Target, a polymerase beta nucleotidyltransferase domain-containing protein from Hyphomicrobiales: MASRVHSPALRGGLHIDPAVEMAAVRLAEATDAEAIVLFGSRARGDNDGASDWDLCVILPDNVEWGRFTPVTLWPLVSDLGIPIQVVPIRRSVFEEKKTGINNLSHDIARDGVVIHGRPDRTASP

Starting nanobody (VHH), numbered sequentially along the chain: QLQLVESGGGLVQAGGSMRLSCAASRNIAMNLMGWHRQAPGKQRELVAKILGKYIIYADSVKGRFTISRDNTKNTVYLQMNSLKVEDTAVYYCAAGYFVDEWDYWGQGTQVTVSS

A model of the two together, with the target as the first chain:
């Protein structure tokens, strides 16, 4: 049972596979990401060994259309030997949608663990 | 450009089943895909969405509807069981590049549930 093992990659008591940390670094270097957030069962700690590692890439709103999509981001993590899913979102959409229970942004805000960058904006009107 | 074409709609009796299909013009394996519906006089509402293994259903259809995809055919399905008259609507397939955003919409297919 590895879900309680503390390591250099620990975030809130979770063990985070070093390949996931490498994925986050690659994604951050390739994008203007404001944050990279682990979500899903791995972030909740209710995963099994076959569970995907779900990463959300929070992007600035001015990102050009079509530049950073799941298709363009997948090659950055596809060779790391573990099942990683990468999903992008623009910062304003995340902030707007995180309160709605039928949105993935809600689940990310509820369960997510920031593994790179800033978790939230410093001020919001 | 991504084109989405729905099919499989029609008339069905309450309690019956129907499967909708959404054919995409190119690979959708990494896209957010979803089904929405719009009944007369109502706003369009989410029915189900799928991104990889992550699936969300509207409360009104949980346990009765199943979204799935076949990436080898670039097709998304909505299996609708235990249909109710309230399920009568035009059903739209949608796709997005970003989480919780929809960039492309199909033309819609009518589903009519009669008692």
């Amino acid at each position: 049972m590895a879900s309680r093992v503390h390591s250099p990659a620990l975030r809130g008591g979770l063990h985070i596979d070093p390949a996931v940390e490498m994925a986050a670094v690659r994604l951050a270097e390739a994008t203007d990401a404001e944050a990279i957030v682990l979500f899903g069962s791995r972030a909740r700690g209710d995963n099994d060994g076959a569970s995907d590692w779900d990463l959300c890439v929070i992007l600035p709103d001015n990102v050009e259309w079509g530049r950073f999509t799941p298709v363009t981001l997948w090659p950055l993590v596809s060779d790391l030997g573990i099942p990683i899913q990468v999903v992008p979102i623009r910062r304003s959409v995340f902030e707007e949608k995180k309160t709605g229970i039928n949105n993935l942004s809600h689940d990310i805000a509820r369960d997510g663990v920031v593994i790179h960058g800033r978790p939230d904006r410093t001020a919001s009107p | 450009q991504l084109q989405l074409v729905e099919s499989g709609g029609g008339l069905v009796q309450a309690g019956g089943s129907m499967r909708l299909s959404c054919a995409a013009s190119r690979n959708i394996a990494m896209n957010l895909m979803g089904w929405h519906r719009q009944a007369p006089g109502k706003q369009r509402e989410l029915v189900a969405k799928i991104l990889g293994k992550y699936i969300i259903y509207a409360d009104s259809v949980k346990g009765r509807f199943t979204i799935s995809r076949d990436n080898t055919k670039n097709t998304v399905y909505l299996q609708m069981n235990s249909l109710k008259v309230e399920d009568t609507a035009v059903y739209y397939c949608a796709a997005g590049y970003f989480v919780d955003e929809w960039d492309y919409w199909g033309q819609g297919t009518q589903v009519t549930v009669s008692s």

All structures and binding outcomes here are predictions based on modeled interfaces, and none was measured.

## Design 1: F98→I

The CDR3 substitution F98→I was disfavored by the calculation relative to the starting nanobody. F98 had rested against target P88 and R90, whereas the variant could not be placed reliably. A side chain that branches next to the backbone may suit this loop position poorly.

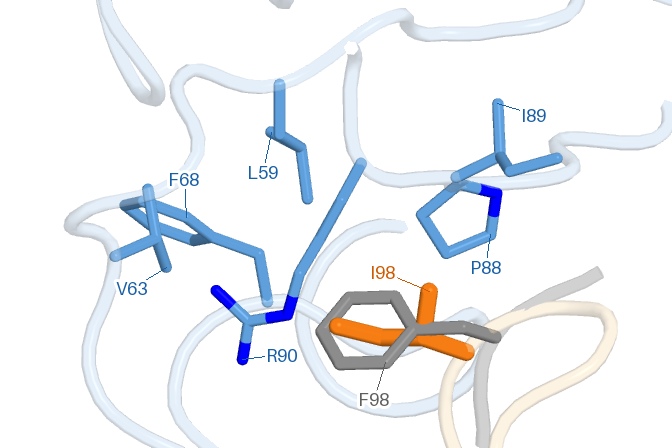
F98→I near target P88 and R90, with the old side chain in gray, the new one in orange and target residues in blue. The close-ups each come from a single predicted structure, whose polar contacts are dashed; some don't hold up in repeat predictions, and the text doesn't count them.

## Design 2: Y97→W and D100→R

Predicted affinity fell sharply with Y97→W and D100→R in CDR3. Y97 had contacted target W65 and T69, while D100 had hydrogen-bonded to the target backbone at L104 and S105 and to the S105 side chain. The variant gave no dependable model. Arginine cannot replace aspartate as a hydrogen-bond acceptor, a plausible cause, although the bulkier tryptophan may have contributed.

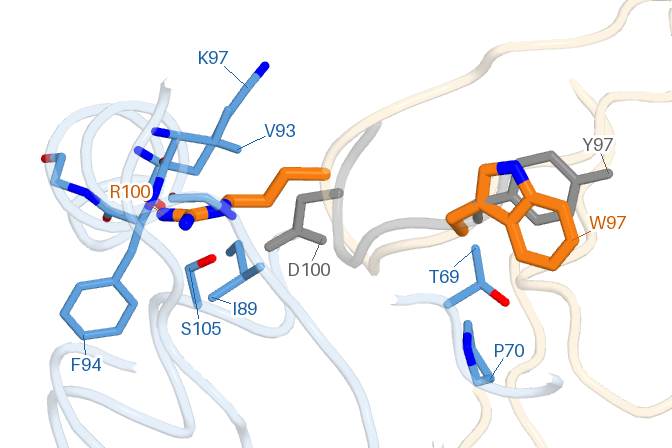
Y97→W and D100→R laid onto the earlier pose, near target T69, K97 and S105.

## Design 3: K53→R

In CDR2, K53→R was predicted to be harmless, with no clear benefit. Lysine had formed salt bridges with target D52 and D54, and arginine kept the one to D52. Either positive side chain appeared acceptable beside this acidic patch, and K53 stayed.

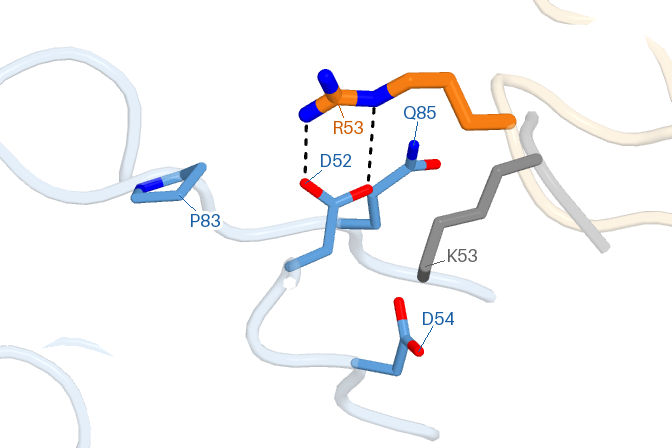
K53→R beside target D52 and D54.

## Design 4: G52→S and K53→R

Pairing G52→S with K53→R left predicted affinity about the same. Serine hydrogen-bonded to target Q85, which glycine had only grazed, and binder D103 gained a hydrogen bond to target W65. R53, however, made neither of lysine's salt bridges. The gains and losses may have canceled, and neither substitution was kept.

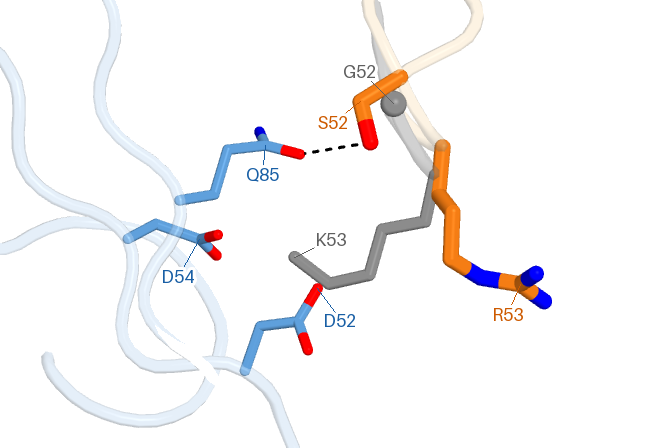
G52→S and K53→R with target D52, D54 and Q85.

## Design 5: I56→Y

Predicted affinity rose with I56→Y in CDR2. Isoleucine had reached only target N102. Tyrosine lay along target N102, N103, L104 and D107, where a loop runs into a helix, and hydrogen-bonded to D107. Its broad ring and terminal hydroxyl probably explained the gain. Elsewhere, binder D103 gained a hydrogen bond to target W65, and D100 lost its packing against target L104. This became the best design so far.

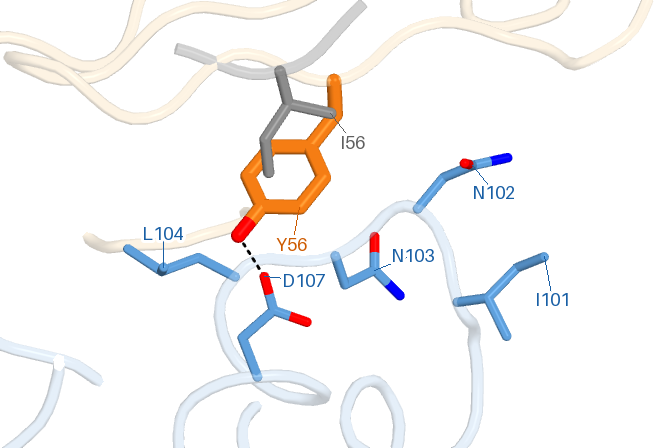
I56→Y alongside target N102, N103, L104 and D107.

## Design 6: Y56→H and E101→I

Together, Y56→H and E101→I were predicted to be very harmful compared with the best design so far. Y56 had bonded to target D107, and E101 in CDR3 had formed a salt bridge with target R90 while touching V93. The new contacts were uncertain. Histidine has a shorter reach and isoleucine has no charge, so either could have been responsible.

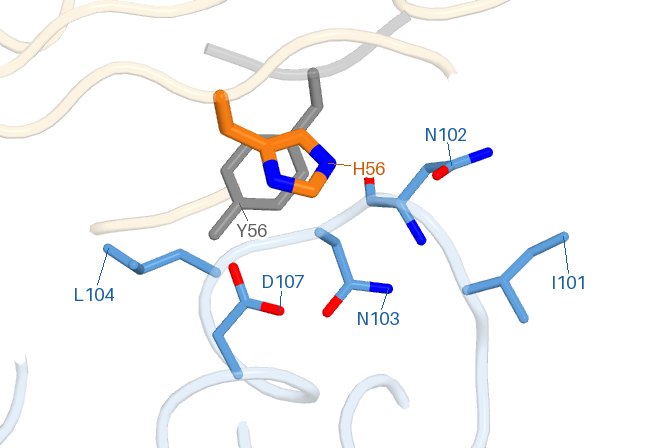
Y56→H near target N102, L104 and D107.

## Design 7: Y54→V

The calculation strongly disfavored Y54→V in CDR2. Y54 had bonded to target D107 in the starting design, but with Y56 present it lay against target F39, D54 and L104 and hydrogen-bonded to D54. No reliable placement emerged for valine, which was probably too short to span these residues and had no hydroxyl to offer.

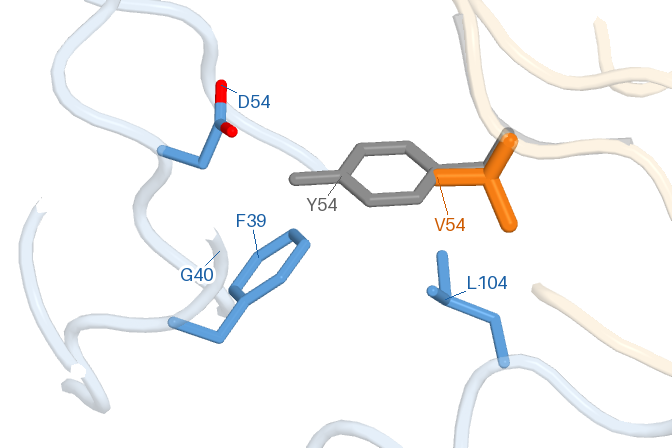
Y54→V laid onto the earlier pose, among target F39, G40, D54 and L104.

## Design 8: Y56→W

Y56→W had a large negative predicted effect. Tyrosine had fitted along target N102 to L104 and bonded to D107, while the tryptophan variant's position remained unresolved. This suggested that the site depended on tyrosine's particular shape or hydroxyl, and that aromatic bulk alone was insufficient.

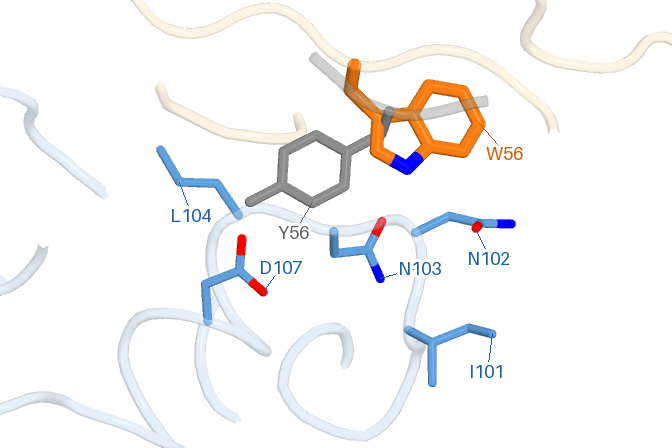
Y56→W beside target N102, N103, L104 and D107.

## Design 9: F98→G and V99→I

The CDR3 pair F98→G and V99→I was predicted to stabilize the complex. I99 kept valine's contacts with target V87, I89 and L104 and its backbone hydrogen bond to P88, and also reached target C56. G98 gave up phenylalanine's packing on target P88 and R90, only brushing W65 and P88. Binder Y97 gained contact with target G66, and target W65 gained binder E101 as a neighbor while losing binder Y104.

The extra carbon may have filled a hydrophobic pocket, or glycine may have let the loop settle, but their effects were not separated. Both joined Y56 in the best design so far.

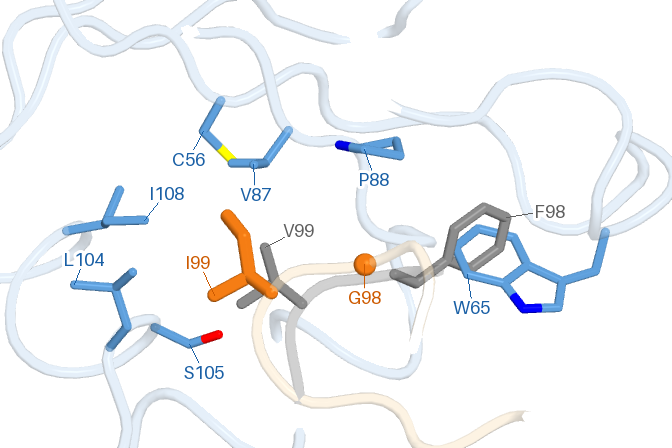
F98→G and V99→I with target C56, W65, V87, P88 and L104.

## Design 10: K49→Y and Y54→K

With K49→Y and Y54→K in CDR2, predicted affinity fell steeply. Y49 touched target L104 but lacked lysine's hydrogen bonds to target N103 and the N102 backbone. K54 kept contact with target F39 and formed a salt bridge with D54, but no longer reached G40 or L104. Binder K53 lost its own bridge to target D54, and Y56 lost its bond to target D107. The new charge pair apparently could not offset the disrupted polar network.

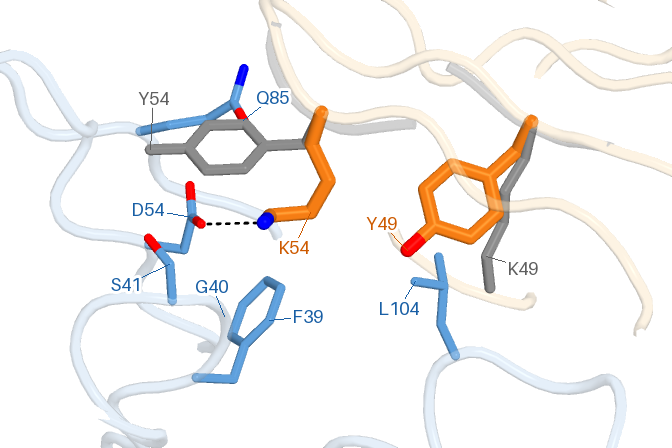
K49→Y and Y54→K near target F39, D54 and L104, with the old binder laid onto the new pose.

## Design 11: D103→V

D103→V in CDR3 was predicted to destabilize the complex greatly. Valine still touched target W65 but could not make aspartate's hydrogen bond to it. Although E101 gained contact with target I89, binder M30, Y56 and I99 lost contact with target W74, N103 and C56, respectively. The aspartate may have helped seat the whole binding face.

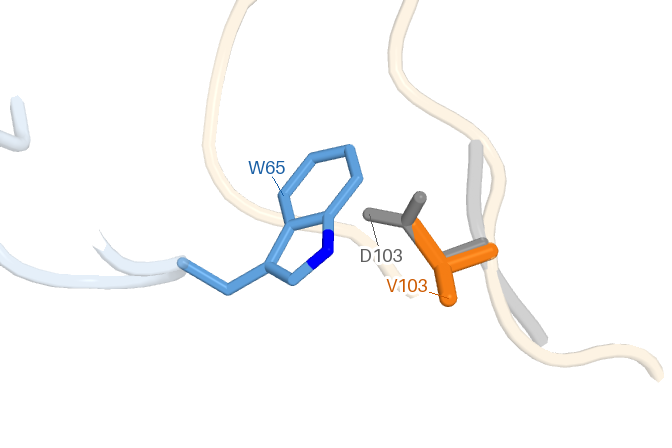
D103→V beside target W65, with the old binder laid onto the new pose.

## Design 12: Y54→F and I99→Y

The predicted effect of Y54→F with I99→Y was strongly negative. Y54 had hydrogen-bonded to target D54, and I99 had sat among target C56, V87, I89 and L104. With no trustworthy model of the variant, the missing hydroxyl at 54 and crowding by a ring at 99 both remained possible causes.

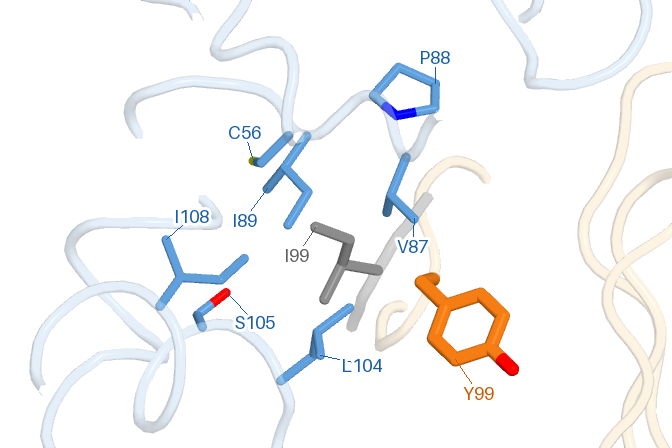
I99→Y among target C56, V87, I89 and L104.

## Design 13: D100→Y and E101→H

D100→Y with E101→H was heavily disfavored by the calculation. D100 had bonded to target L104 and S105 at the start of a helix, where exposed backbone NH groups suit a carboxylate. E101 had engaged both the charge and the backbone of target R90. The replacements could not be positioned with confidence, but removing both acids probably cost these interactions.

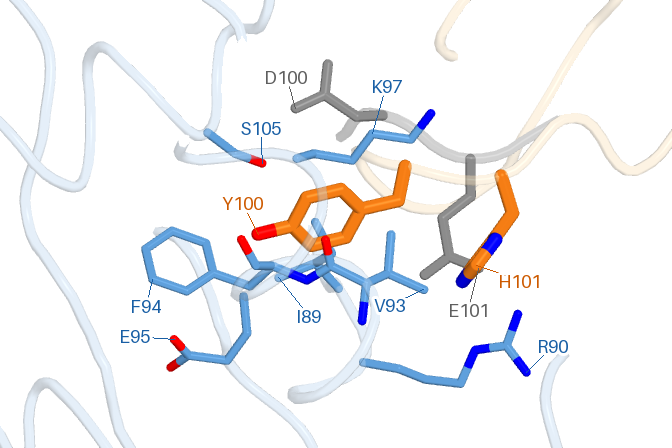
D100→Y and E101→H laid onto the earlier pose, near target R90, V93, K97 and S105.

## Design 14: M30→E

In CDR1, M30→E was predicted to be very harmful. Methionine had covered target P70, V71 and W74, whereas glutamate only skimmed P70. Binder K49 and Y56 also lost their contacts with target N103. A charged side chain was likely a poor match for the nonpolar patch, since burying a charge means stripping away its water.

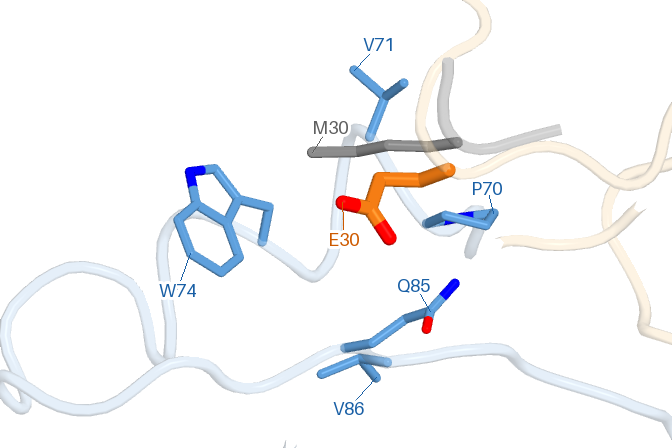
M30→E near target P70, V71 and W74.

## Design 15: Y97→N and G98→I

Predicted affinity fell far below that of the best design so far with Y97→N and G98→I. N97 kept contact with target T69 but lost G66. I98 packed against target P88 and I89, more than glycine had managed, yet binder I99 lost target C56. The smaller residue at 97 or a stiffer loop at 98 may have outweighed the added packing, the latter consistent with design 1.

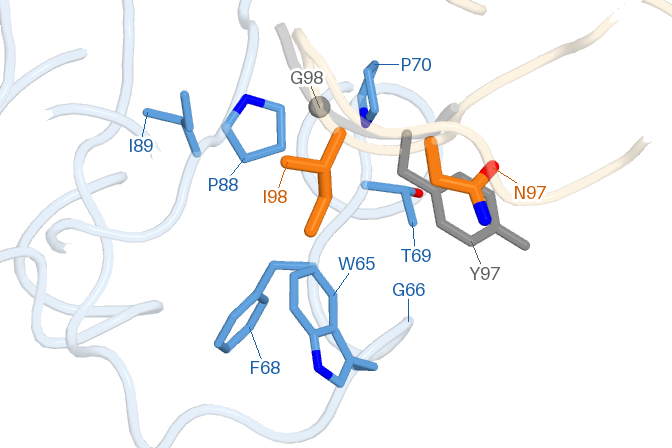
Y97→N and G98→I with target G66, T69, P88 and I89.

## Design 16: L51→A

The CDR2 substitution L51→A was predicted to destabilize the complex. Leucine had leaned on target V87, while alanine made no consistent contact. Binder M30 also lost target W74, and K49 and Y56 lost target N103. Leucine's length probably both covered V87 and steadied the surrounding interface.

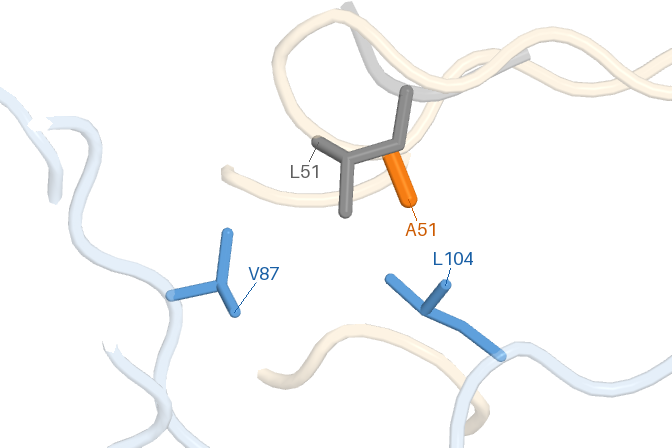
L51→A near target V87 and L104.

## Design 17: G52→L

G52→L in CDR2 was favored by the calculation. Glycine had made no lasting contact, whereas leucine packed against Q85 on a target strand. The added buried surface likely accounted for the gain, and L52 was kept.

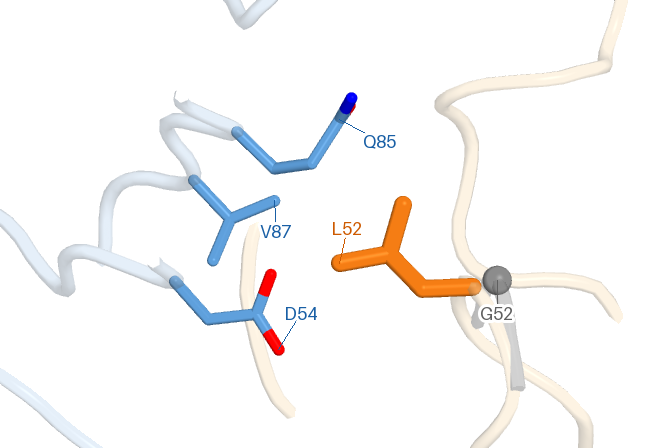
G52→L beside target D54, Q85 and V87.

## Best design overall

Design 17, carrying G52→L, I56→Y, F98→G and V99→I, was the best overall. Its predicted affinity was far above that of the starting nanobody, and its interface was modeled with confidence.

Final sequence: QLQLVESGGGLVQAGGSMRLSCAASRNIAMNLMGWHRQAPGKQRELVAKILLKYIYYADSVKGRFTISRDNTKNTVYLQMNSLKVEDTAVYYCAAGYGIDEWDYWGQGTQVTVSS

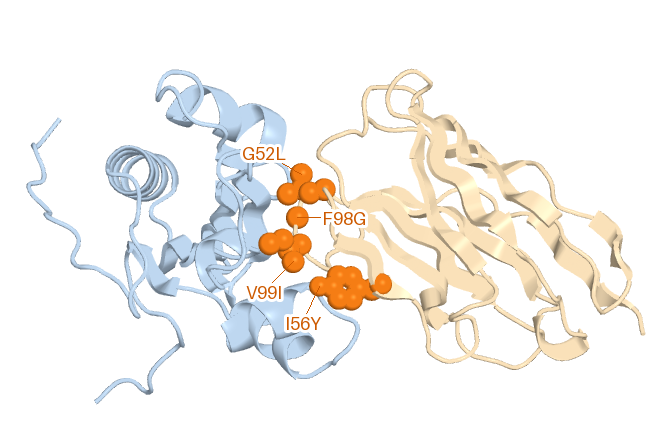
The final complex, with the target in pale blue, the binder in pale orange and side chains that differ from the start as orange spheres.

## What the predictions favored

In CDR3, the predictions favored isoleucine at 99, paired with glycine at 98, against the hydrophobic surface of target C56, V87, I89, L104 and I108. Y97 covered target W65, G66 and T69. Acidic side chains completed the loop: D100 at the start of the target helix, E101 against target R90 and D103 beside target W65.

In CDR2, tyrosines at 54 and 56 combined ring packing with hydrogen bonds to target D54 and D107, and leucines at 51 and 52 covered target V87 and Q85. K49 donated hydrogen bonds to target N102 and N103, while position 53 accepted lysine or arginine. In CDR1, nonpolar M30 suited the patch around target P70.

The clearest things to avoid, from single substitutions, were a negative charge at 30, shortening to alanine at 51 or valine at 54, tryptophan at 56, isoleucine at 98 and valine at 103. Replacing K49, Y97, D100 or E101, or putting tyrosine at 99, was also disfavored, but only in paired substitutions that left each one's share uncertain.